Reading a minibinder interface through its mutations

The target is a DUF2634 domain-containing protein from Myxococcota: MSDSLGTDLKVEFFANGGADIAWGSGGPVTTTGLATLEQALILRLIISRGDLEELGHPRYGSQVKELIGEPLDRQNLELLRRYARQALKEDPRVEEVSSIVVRPRRSPPGVVELEATVVASTGDTLSLGVSVDLG

The starting design is a 76-residue helical minibinder: MTLEEKLIEIMKRFRKEMRENSPKLSEEEKLELVKKYQDEWKKKVKEYGAEDDPNVIQLAAKFYAIIMHELGLPIN

Backbone model:
């Protein structure tokens, strides 16, 4: 273990395959520290809770899929914020979720931009963003 | 088949091949299989022009979790 926030294989989001393991000259690239936490939190937001049950992680991910096909009104945007907070707090390296901002996209309709700020167990502050398709 | 169905089929084949061969494979050979299936995945996504589709990104995140699991690495 190289630090208290851990080490993982690095994922490159928005790559040719959507999200890819990064490859260097000697094999897959690793990431550590706050970058590792940021990557894990993005994964927890975009993976649907239950999808990893067969891998032994039934609670990993978010319940945001429950809002698919629902109107993006004030109540459902508040549920989206709650589901995102719950998913982020499942990570033991997250001490606090300071804020979550959700912004529905004008085009394409049904996509919501989500920005979160968290305080890590190290005391560091981390901000991250994801897009979620609820249409 | 939709793109989503094709991508799910890639994940299933990866997992089957890993399970069938895992006791016989070195770590280098396992990484070669990962790269083979990642290349197939990327080719299929590019064929459909879907690199920025949130649904494809969600499936790719699941594929990453499956890869970590099959390599015996933690899913954090």
């Amino acid at each position: 273990m190289s630090d208290s926030l851990g080490t993982d294989l690095k994922v490159e989001f928005f790559a040719n395959g959507g999200a890819d393991i990064a490859w260097g000259s000697g094999g897959p690239v690793t990431t550590t520290g706050l970058a590792t936490l940021e990557q894990a939190l993005i994964l927890r937001l975009i993976i649907s809770r239950g999808d990893l049950e067969e891998l032994g992680h039934p609670r990993y991910g978010s319940q945001v899929k429950e809002l698919i096909g629902e109107p993006l009104d004030r109540q459902n945007l508040e549920l989206l914020r709650r589901y995102a907070r719950q998913a982020l707090k499942e990570d033991p390296r997250v001490e606090e979720v300071s804020s979550i901002v959700v912004r529905p996209r004008r085009s394409p309709p049904g996509v919501v931009e989500l920005e979160a700020t968290v305080v890590a167990s190290t005391g560091d502050t981390l901000s991250l963003g994801v897009s979620v398709d609820l249409g | 088949m939709t793109l989503e169905e094709k991508l799910i089929e890639i994940m299933k084949r990866f997992r089957k091949e890993m399970r069938e061969n895992s006791p016989k494979l070195s770590e280098e050979e396992k990484l070669e299989l990962v790269k083979k299936y990642q290349d197939e995945w990327k080719k299929k996504v590019k064929e459909y022009g879907a690199e920025d589709d949130p649904n494809v990104i969600q499936l790719a995140a699941k594929f990453y979790a499956i890869i970590m699991h099959e390599l015996g690495l933690p899913i954090n």

The binder's second helix lies against the target's Ile21 and Trp23. Its third helix crosses a hydrophobic surface formed by the target's Leu9, Val11, Leu43, Ile46, Ile47, Leu52 and Leu55, with acidic residues around the edges. All structures here are computed, and each binding change is a prediction of interface quality, not a measurement. Every mutant is built on and compared with the template, the best design so far.

What happens with K42E in helix 2 and I67V in helix 3? The mutant underperforms in silico. Lys42 lay against the target's Asn16 and Asp20, and glutamate puts a negative charge beside that aspartate. Val67 still touches the target's Ile21, so repulsion is the likelier explanation.

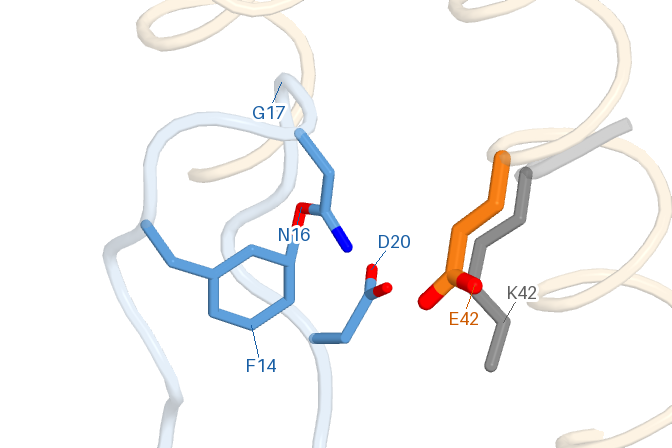
K42E near the target's Asn16 and Asp20, with the old side chain gray, the new one orange and target residues blue. Each close-up shows one of several predicted models, with close polar atoms joined by dashes; only those that persist from model to model count as bonds in the text.

How does A61I in helix 3 fare with N76T at the C-terminus? The pair is expected to hurt badly. Ile61 meets the target's Ile46 and Ile47 just as alanine did, adding bulk without new partners. Thr76 gives up hydrogen bonds to the target's Asp8 and Arg44 while gaining one to Arg93. Either mutation could be responsible.

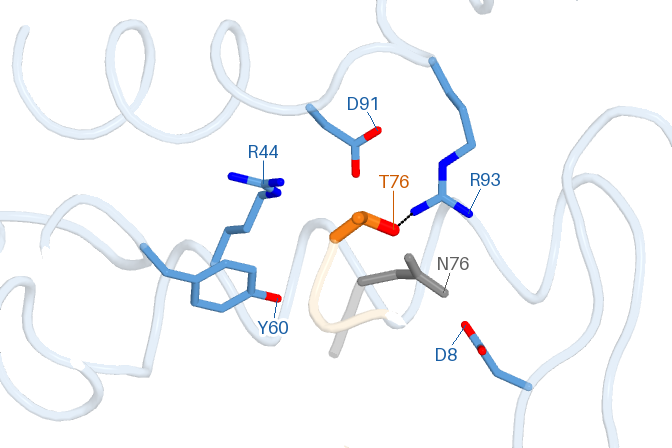
N76T with the target's Asp8, Arg44, Tyr60 and Arg93.

What about R15M in helix 1, H69F in helix 3 and P74R in the tail? This mutant falls far short in silico. Met15 trades a salt bridge with the target's Glu54 for contact with Leu55. Phe69 reaches beyond the target's Leu55 to Leu52, His57 and Tyr60, and Arg74's backbone bonds to the target's Asp8. However, the binder shifts and helix 2 loses some packing, which may outweigh these gains.

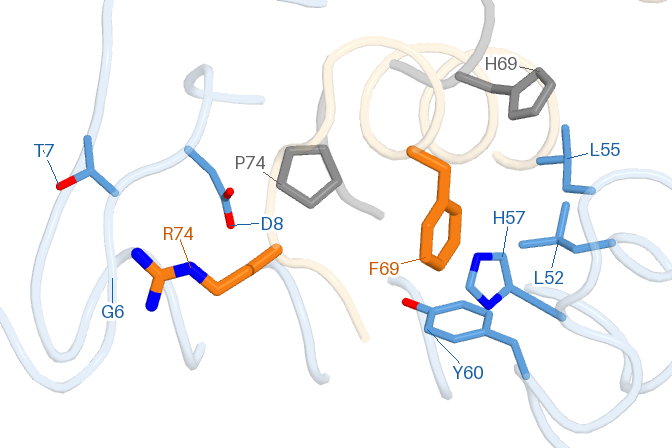
H69F and P74R with the target's Asp8, Leu52, Leu55, His57 and Tyr60.

What comes of E51N, in the loop before helix 3, together with A61M? It underperforms by a wide margin in silico. Asn51 stays against the target's Asn16 and bonds to the Gly17 backbone, while the binder's Trp41 loses its hold on that glycine. Met61 extends to the target's Phe13, Ala19 and Leu43. More contact need not mean a better fit, and a long side chain here may prop the helix away.

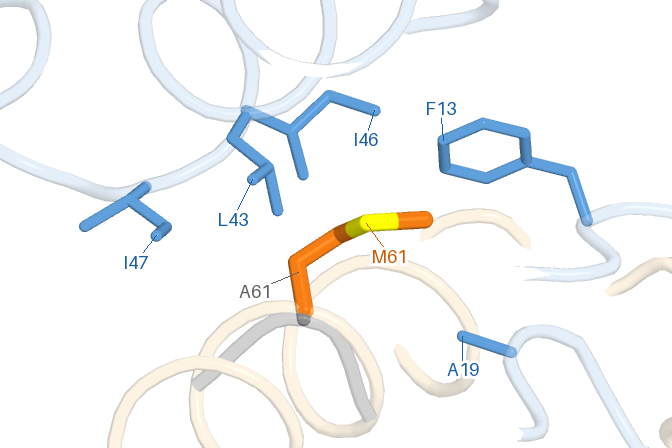
A61M among the target's Phe13, Ala19, Leu43, Ile46 and Ile47.

How do I66V in helix 3 and L73Q in the tail affect binding? They are expected to hurt considerably. Residue 66 only grazes the target's Leu55 in either form. Leu73 rested on the target's Leu9, whereas polar glutamine finds no lasting partner, probably leaving that hydrophobic spot less covered.

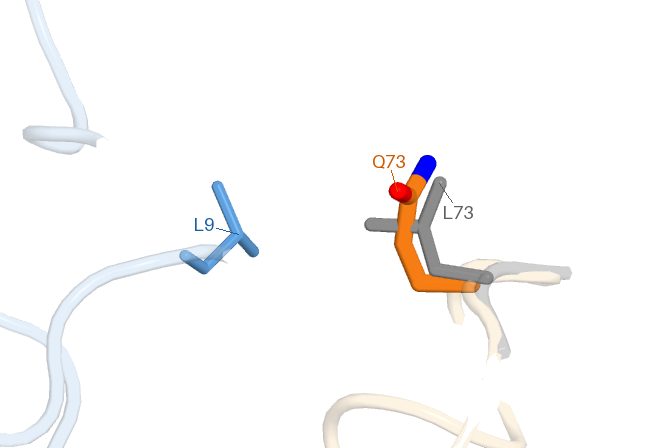
L73Q beside the target's Leu9.

What if helix 3 takes A60F and A65M? The mutant outperforms the template in silico and replaces it. Ala60 touched only the target's Ala19, while phenylalanine also covers Val11 and Asp20. Ala65 touched only the target's Leu52, while flexible methionine also reaches Leu43, Ile47 and Tyr60. Both plausibly fill space beside hydrophobic side chains, though their contributions cannot be separated.

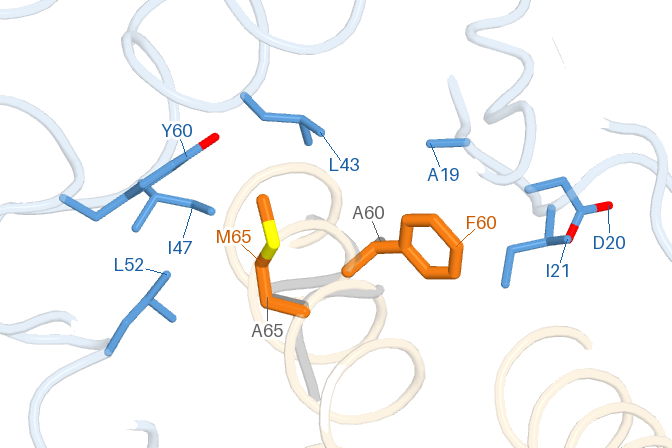
A60F and A65M with the target's Ala19, Asp20, Leu43, Ile47, Leu52 and Tyr60.

Where do R15K, I66V and helix 3's M68L leave the design? It comes out about level in silico, and the template stays. Lys15 preserves the salt bridge to the target's Glu54, Leu68 still covers the target's Leu9, and Val66 remains peripheral. This tolerance of I66V points to L73Q as the earlier problem, although the template has since changed.

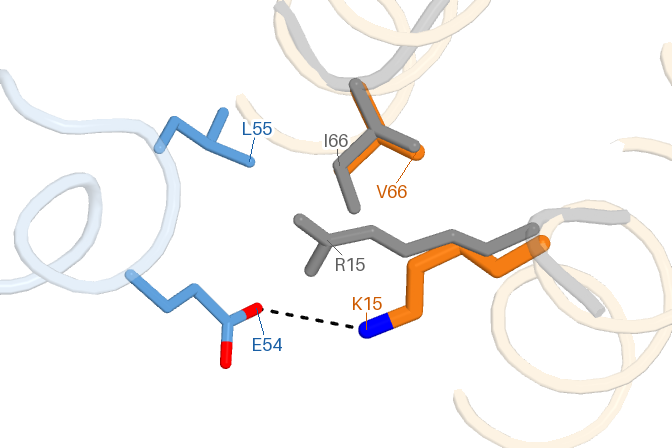
R15K and I66V near the target's Glu54 and Leu55.

What is the effect of I57V, F60L and Y64W, all in helix 3? The mutant underperforms severely in silico. Val57 leaves the target's Phe13 for Gly18 and Ala19, and Leu60 exchanges the target's Val11 for Ile21. Trp64 keeps tyrosine's hydrophobic neighbors and its bond to the target's Leu9 backbone, but loses the bond to Gln39. The larger ring may suit this partly polar pocket poorly.

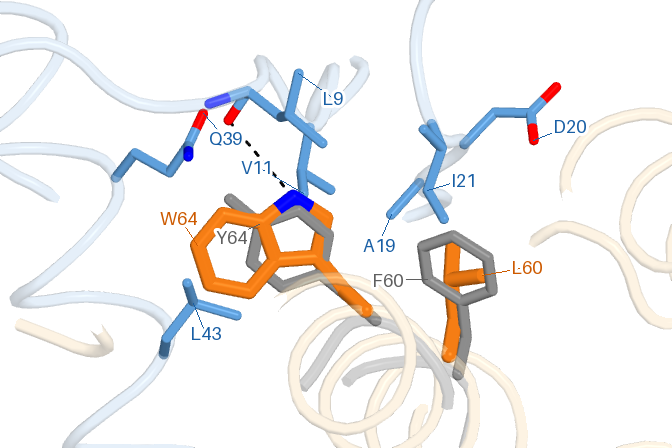
Y64W and F60L with the target's Leu9, Val11, Ile21, Gln39 and Leu43.

And F60L combined with M68Y and helix 2's Q38M? This set is expected to hurt. Met38 lies on the target's Ile21 and Trp23 but cannot reproduce glutamine's hydrogen bonds to those residues and Asp20. Leu60 again misses the target's Val11. Tyr68 adds bonds to the target's Asp8 and Leu9 backbone, apparently without making up the difference.

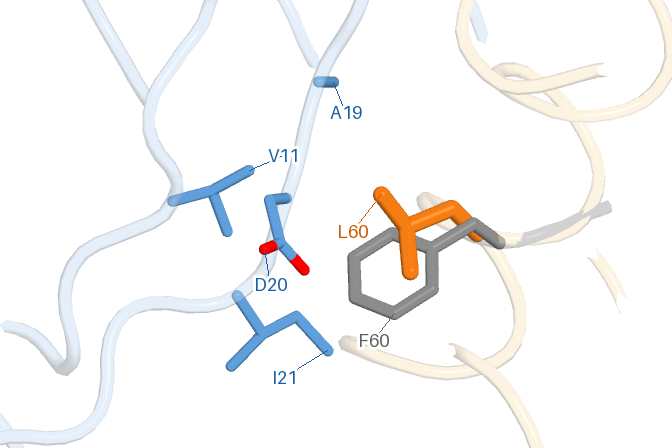
F60L with the target's Val11, Ala19, Asp20 and Ile21.

How does the design respond to V34N in helix 2 with K62D and I66K in helix 3? It underperforms heavily in silico. Asn34 largely gives up valine's packing on the target's Trp23, and the binder's Gln38 loses hydrogen bonds nearby. Asp62 brings a like charge toward the target's Asp51, while Lys66 settles on the target's Leu55. Repulsion and lost packing are both plausible costs.

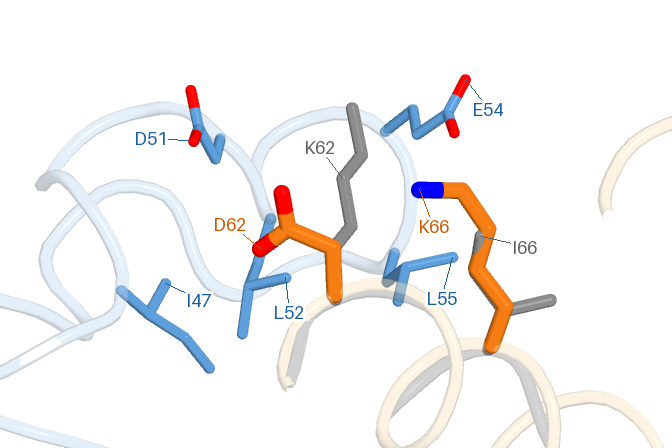
K62D and I66K near the target's Asp51, Glu54 and Leu55.

What follows from P54F and I67L in helix 3, plus L73F? Together they are expected to help, and this mutant becomes the template. Pro54 touched the target's Asp133, and phenylalanine adds Val132. Phe73 spreads from the target's Leu9 onto Thr7 and Asp8, while Leu67 loosens contact with the target's Ile21. Broad rings covering strands at either end of helix 3 may explain the gain, but no mutation is tested alone.

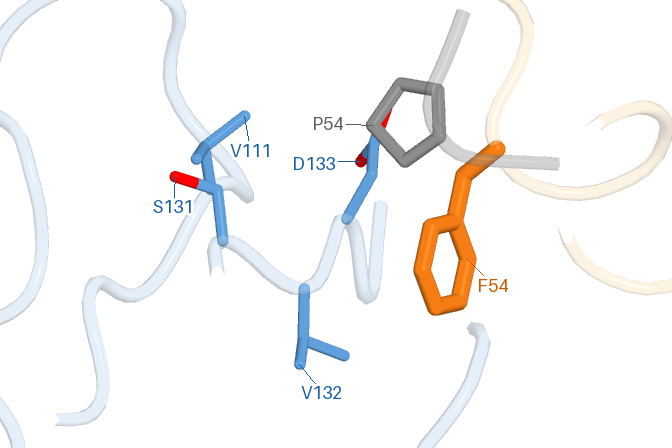
P54F beside the target's Ser131, Val132 and Asp133.

What do Q58L and A61V do in helix 3? The mutant underperforms in silico. Leu58 still touches the target's Ile46 but cannot hydrogen-bond to its backbone as glutamine did. Val61 reaches the target's Leu43 and Ile46 as well as Ile47, yet the binder's Phe60 slips off the target's Val11. A lost polar anchor, crowding, or both could account for this.

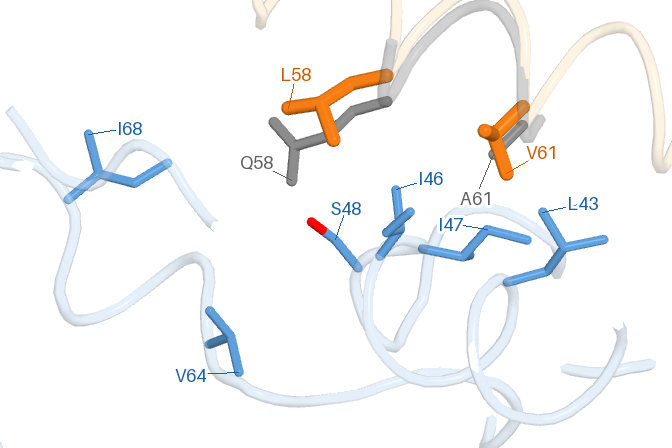
Q58L and A61V with the target's Leu43, Ile46, Ile47 and Ser48.

How about R15Q, K62L and L67K? A large drop is predicted, and the mutant cannot be placed on the target with confidence. In the template, Arg15 and Lys62 engage the target's acidic Glu54 and Asp51. Removing both positive charges while putting a lysine near the target's hydrophobic Ile21 could be costly, but the new contacts are unknown.

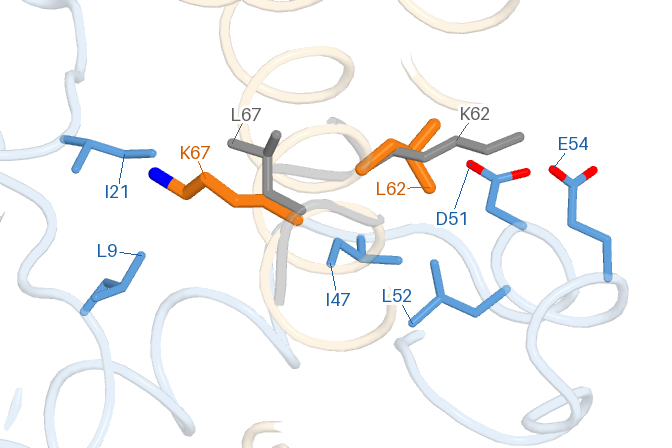
K62L and L67K laid onto the template's pose, near the target's Ile21 and Asp51.

Where does L31M in helix 2 lead when paired with I66L? The outcome is essentially unchanged in silico, so the template is kept. Met31 covers the target's Pro28 as leucine did, and Leu66 eases away from the target's Leu55. The salt bridge from the binder's Arg15 to the target's Glu54 also disappears, suggesting that it is not indispensable.

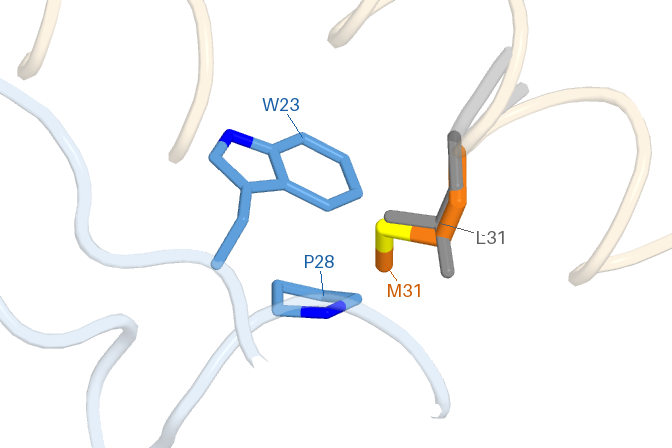
L31M near the target's Trp23 and Pro28.

What results from Q38R, F60V and F73L? The mutant roughly ties in silico and is not carried forward. Arg38 forms a salt bridge with the target's Asp20 and retains the Ile21 backbone bond, though not the bond to Trp23. Val60 loses the target's Val11, and Leu73 touches only the target's Leu9. The charge pair may offset the reduced packing, or these rings may matter less than they appear to.

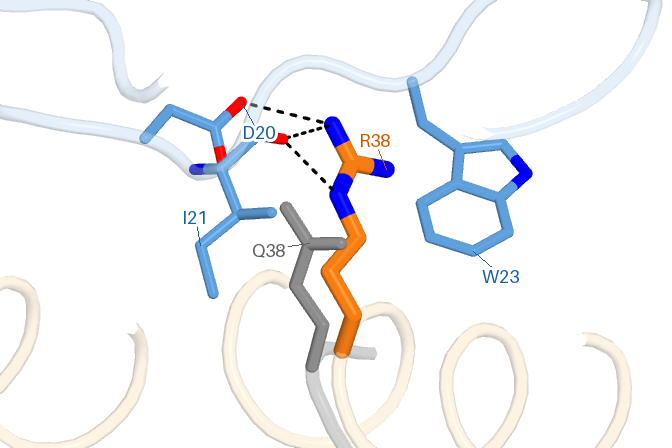
Q38R with the target's Asp20, Ile21 and Trp23.

How do Q58N, F60K and I66L play out? They are expected to hurt substantially. The shorter Asn58 loses the bond to the target's Ile46 backbone. Lys60 pairs with the target's Asp20 but abandons Val11, and the binder's Gln38 loses its own bond to that aspartate. Leu66 again just brushes the target's Leu55 and was tolerated before, so the other two are the likelier causes.

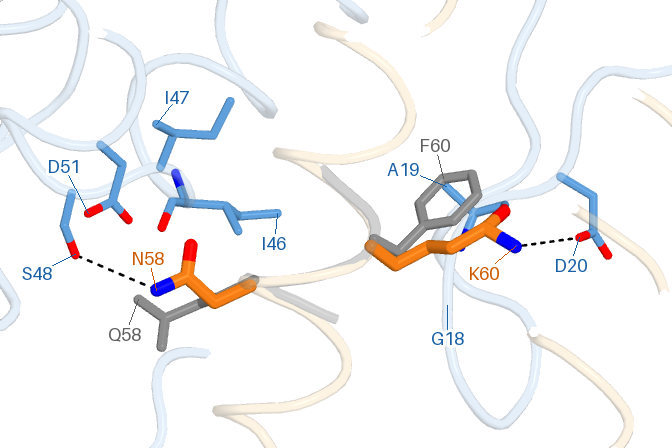
Q58N and F60K with the target's Ala19, Asp20, Ile46 and Ser48.

What is the verdict on F54I, Q58E and A61Q? The mutant underperforms sharply in silico. Ile54 loses the ring's hold on the target's Val132 and Asp133. Glu58 cannot donate a hydrogen bond to the target's Ile46 backbone and pairs with the target's Lys65 instead. Gln61 puts a larger, polar group against the target's Ile46 and Ile47. Any of these could contribute.

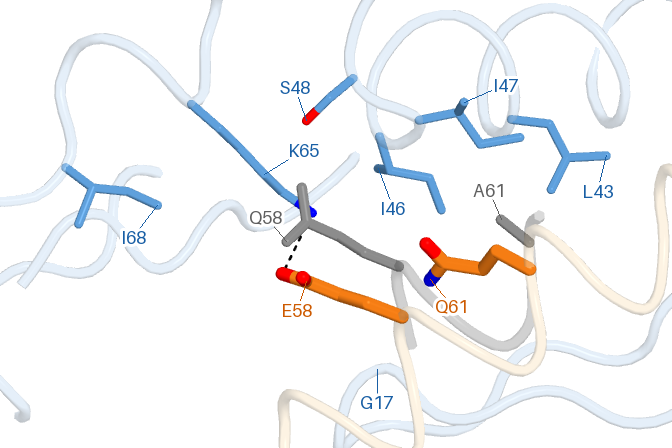
Q58E and A61Q with the target's Ile46, Ile47 and Lys65.

What happens when Q58R accompanies Y64K? The pair is expected to hurt greatly. Arg58 touches the target's Ile46 without the backbone bond. Lys64 gains a salt bridge to the target's Asp8 but loses tyrosine's bonds to Leu9 and Gln39. A thin, charged chain is probably a poor substitute for a ring among the target's Val11, Ile21 and Leu43.

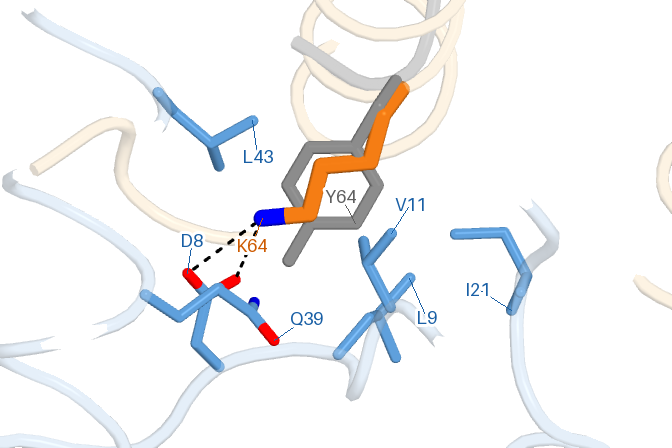
Y64K with the target's Asp8, Leu9, Val11, Ile21, Gln39 and Leu43.

The best design overall carries P54F, A60F, A65M, I67L and L73F, and outperforms the start in silico with a confidently predicted interface: MTLEEKLIEIMKRFRKEMRENSPKLSEEEKLELVKKYQDEWKKKVKEYGAEDDFNVIQLFAKFYMILMHELGFPIN

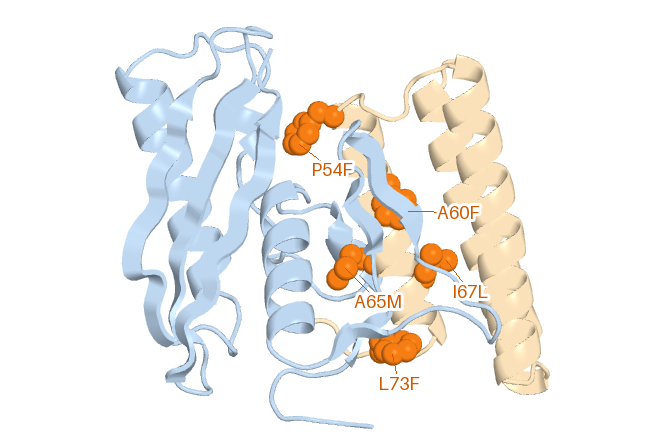
The final complex, with the target pale blue, the binder pale orange and side chains that differ from the start as orange spheres.

The predictions favor a binder whose third helix combines hydrophobic packing with well-placed hydrogen bonds. Tyr64 fills the pocket around the target's Val11 and Leu43 while bonding to Leu9 and Gln39, and Gln58 anchors to the target's Ile46 backbone. Position 61 appears best left as alanine. Every mutant altering these three positions did worse, although each carried other mutations too.

Around that center, the predictions favor methionine at binder position 65, phenylalanine at 54, and hydrophobic side chains at 60 and 73, where phenylalanine works but smaller residues can suffice alongside Arg38. Position 38 suits a hydrogen-bond donor, and positions 15, 42 and 62 suit positive charges facing the target's Glu54, Asp20 and Asp51. Conservative hydrophobic swaps at 31, 66 and 68 seem tolerated. The things to avoid are acidic side chains beside the target's aspartates, polar replacements on its hydrophobic surface, and extra bulk at binder position 61.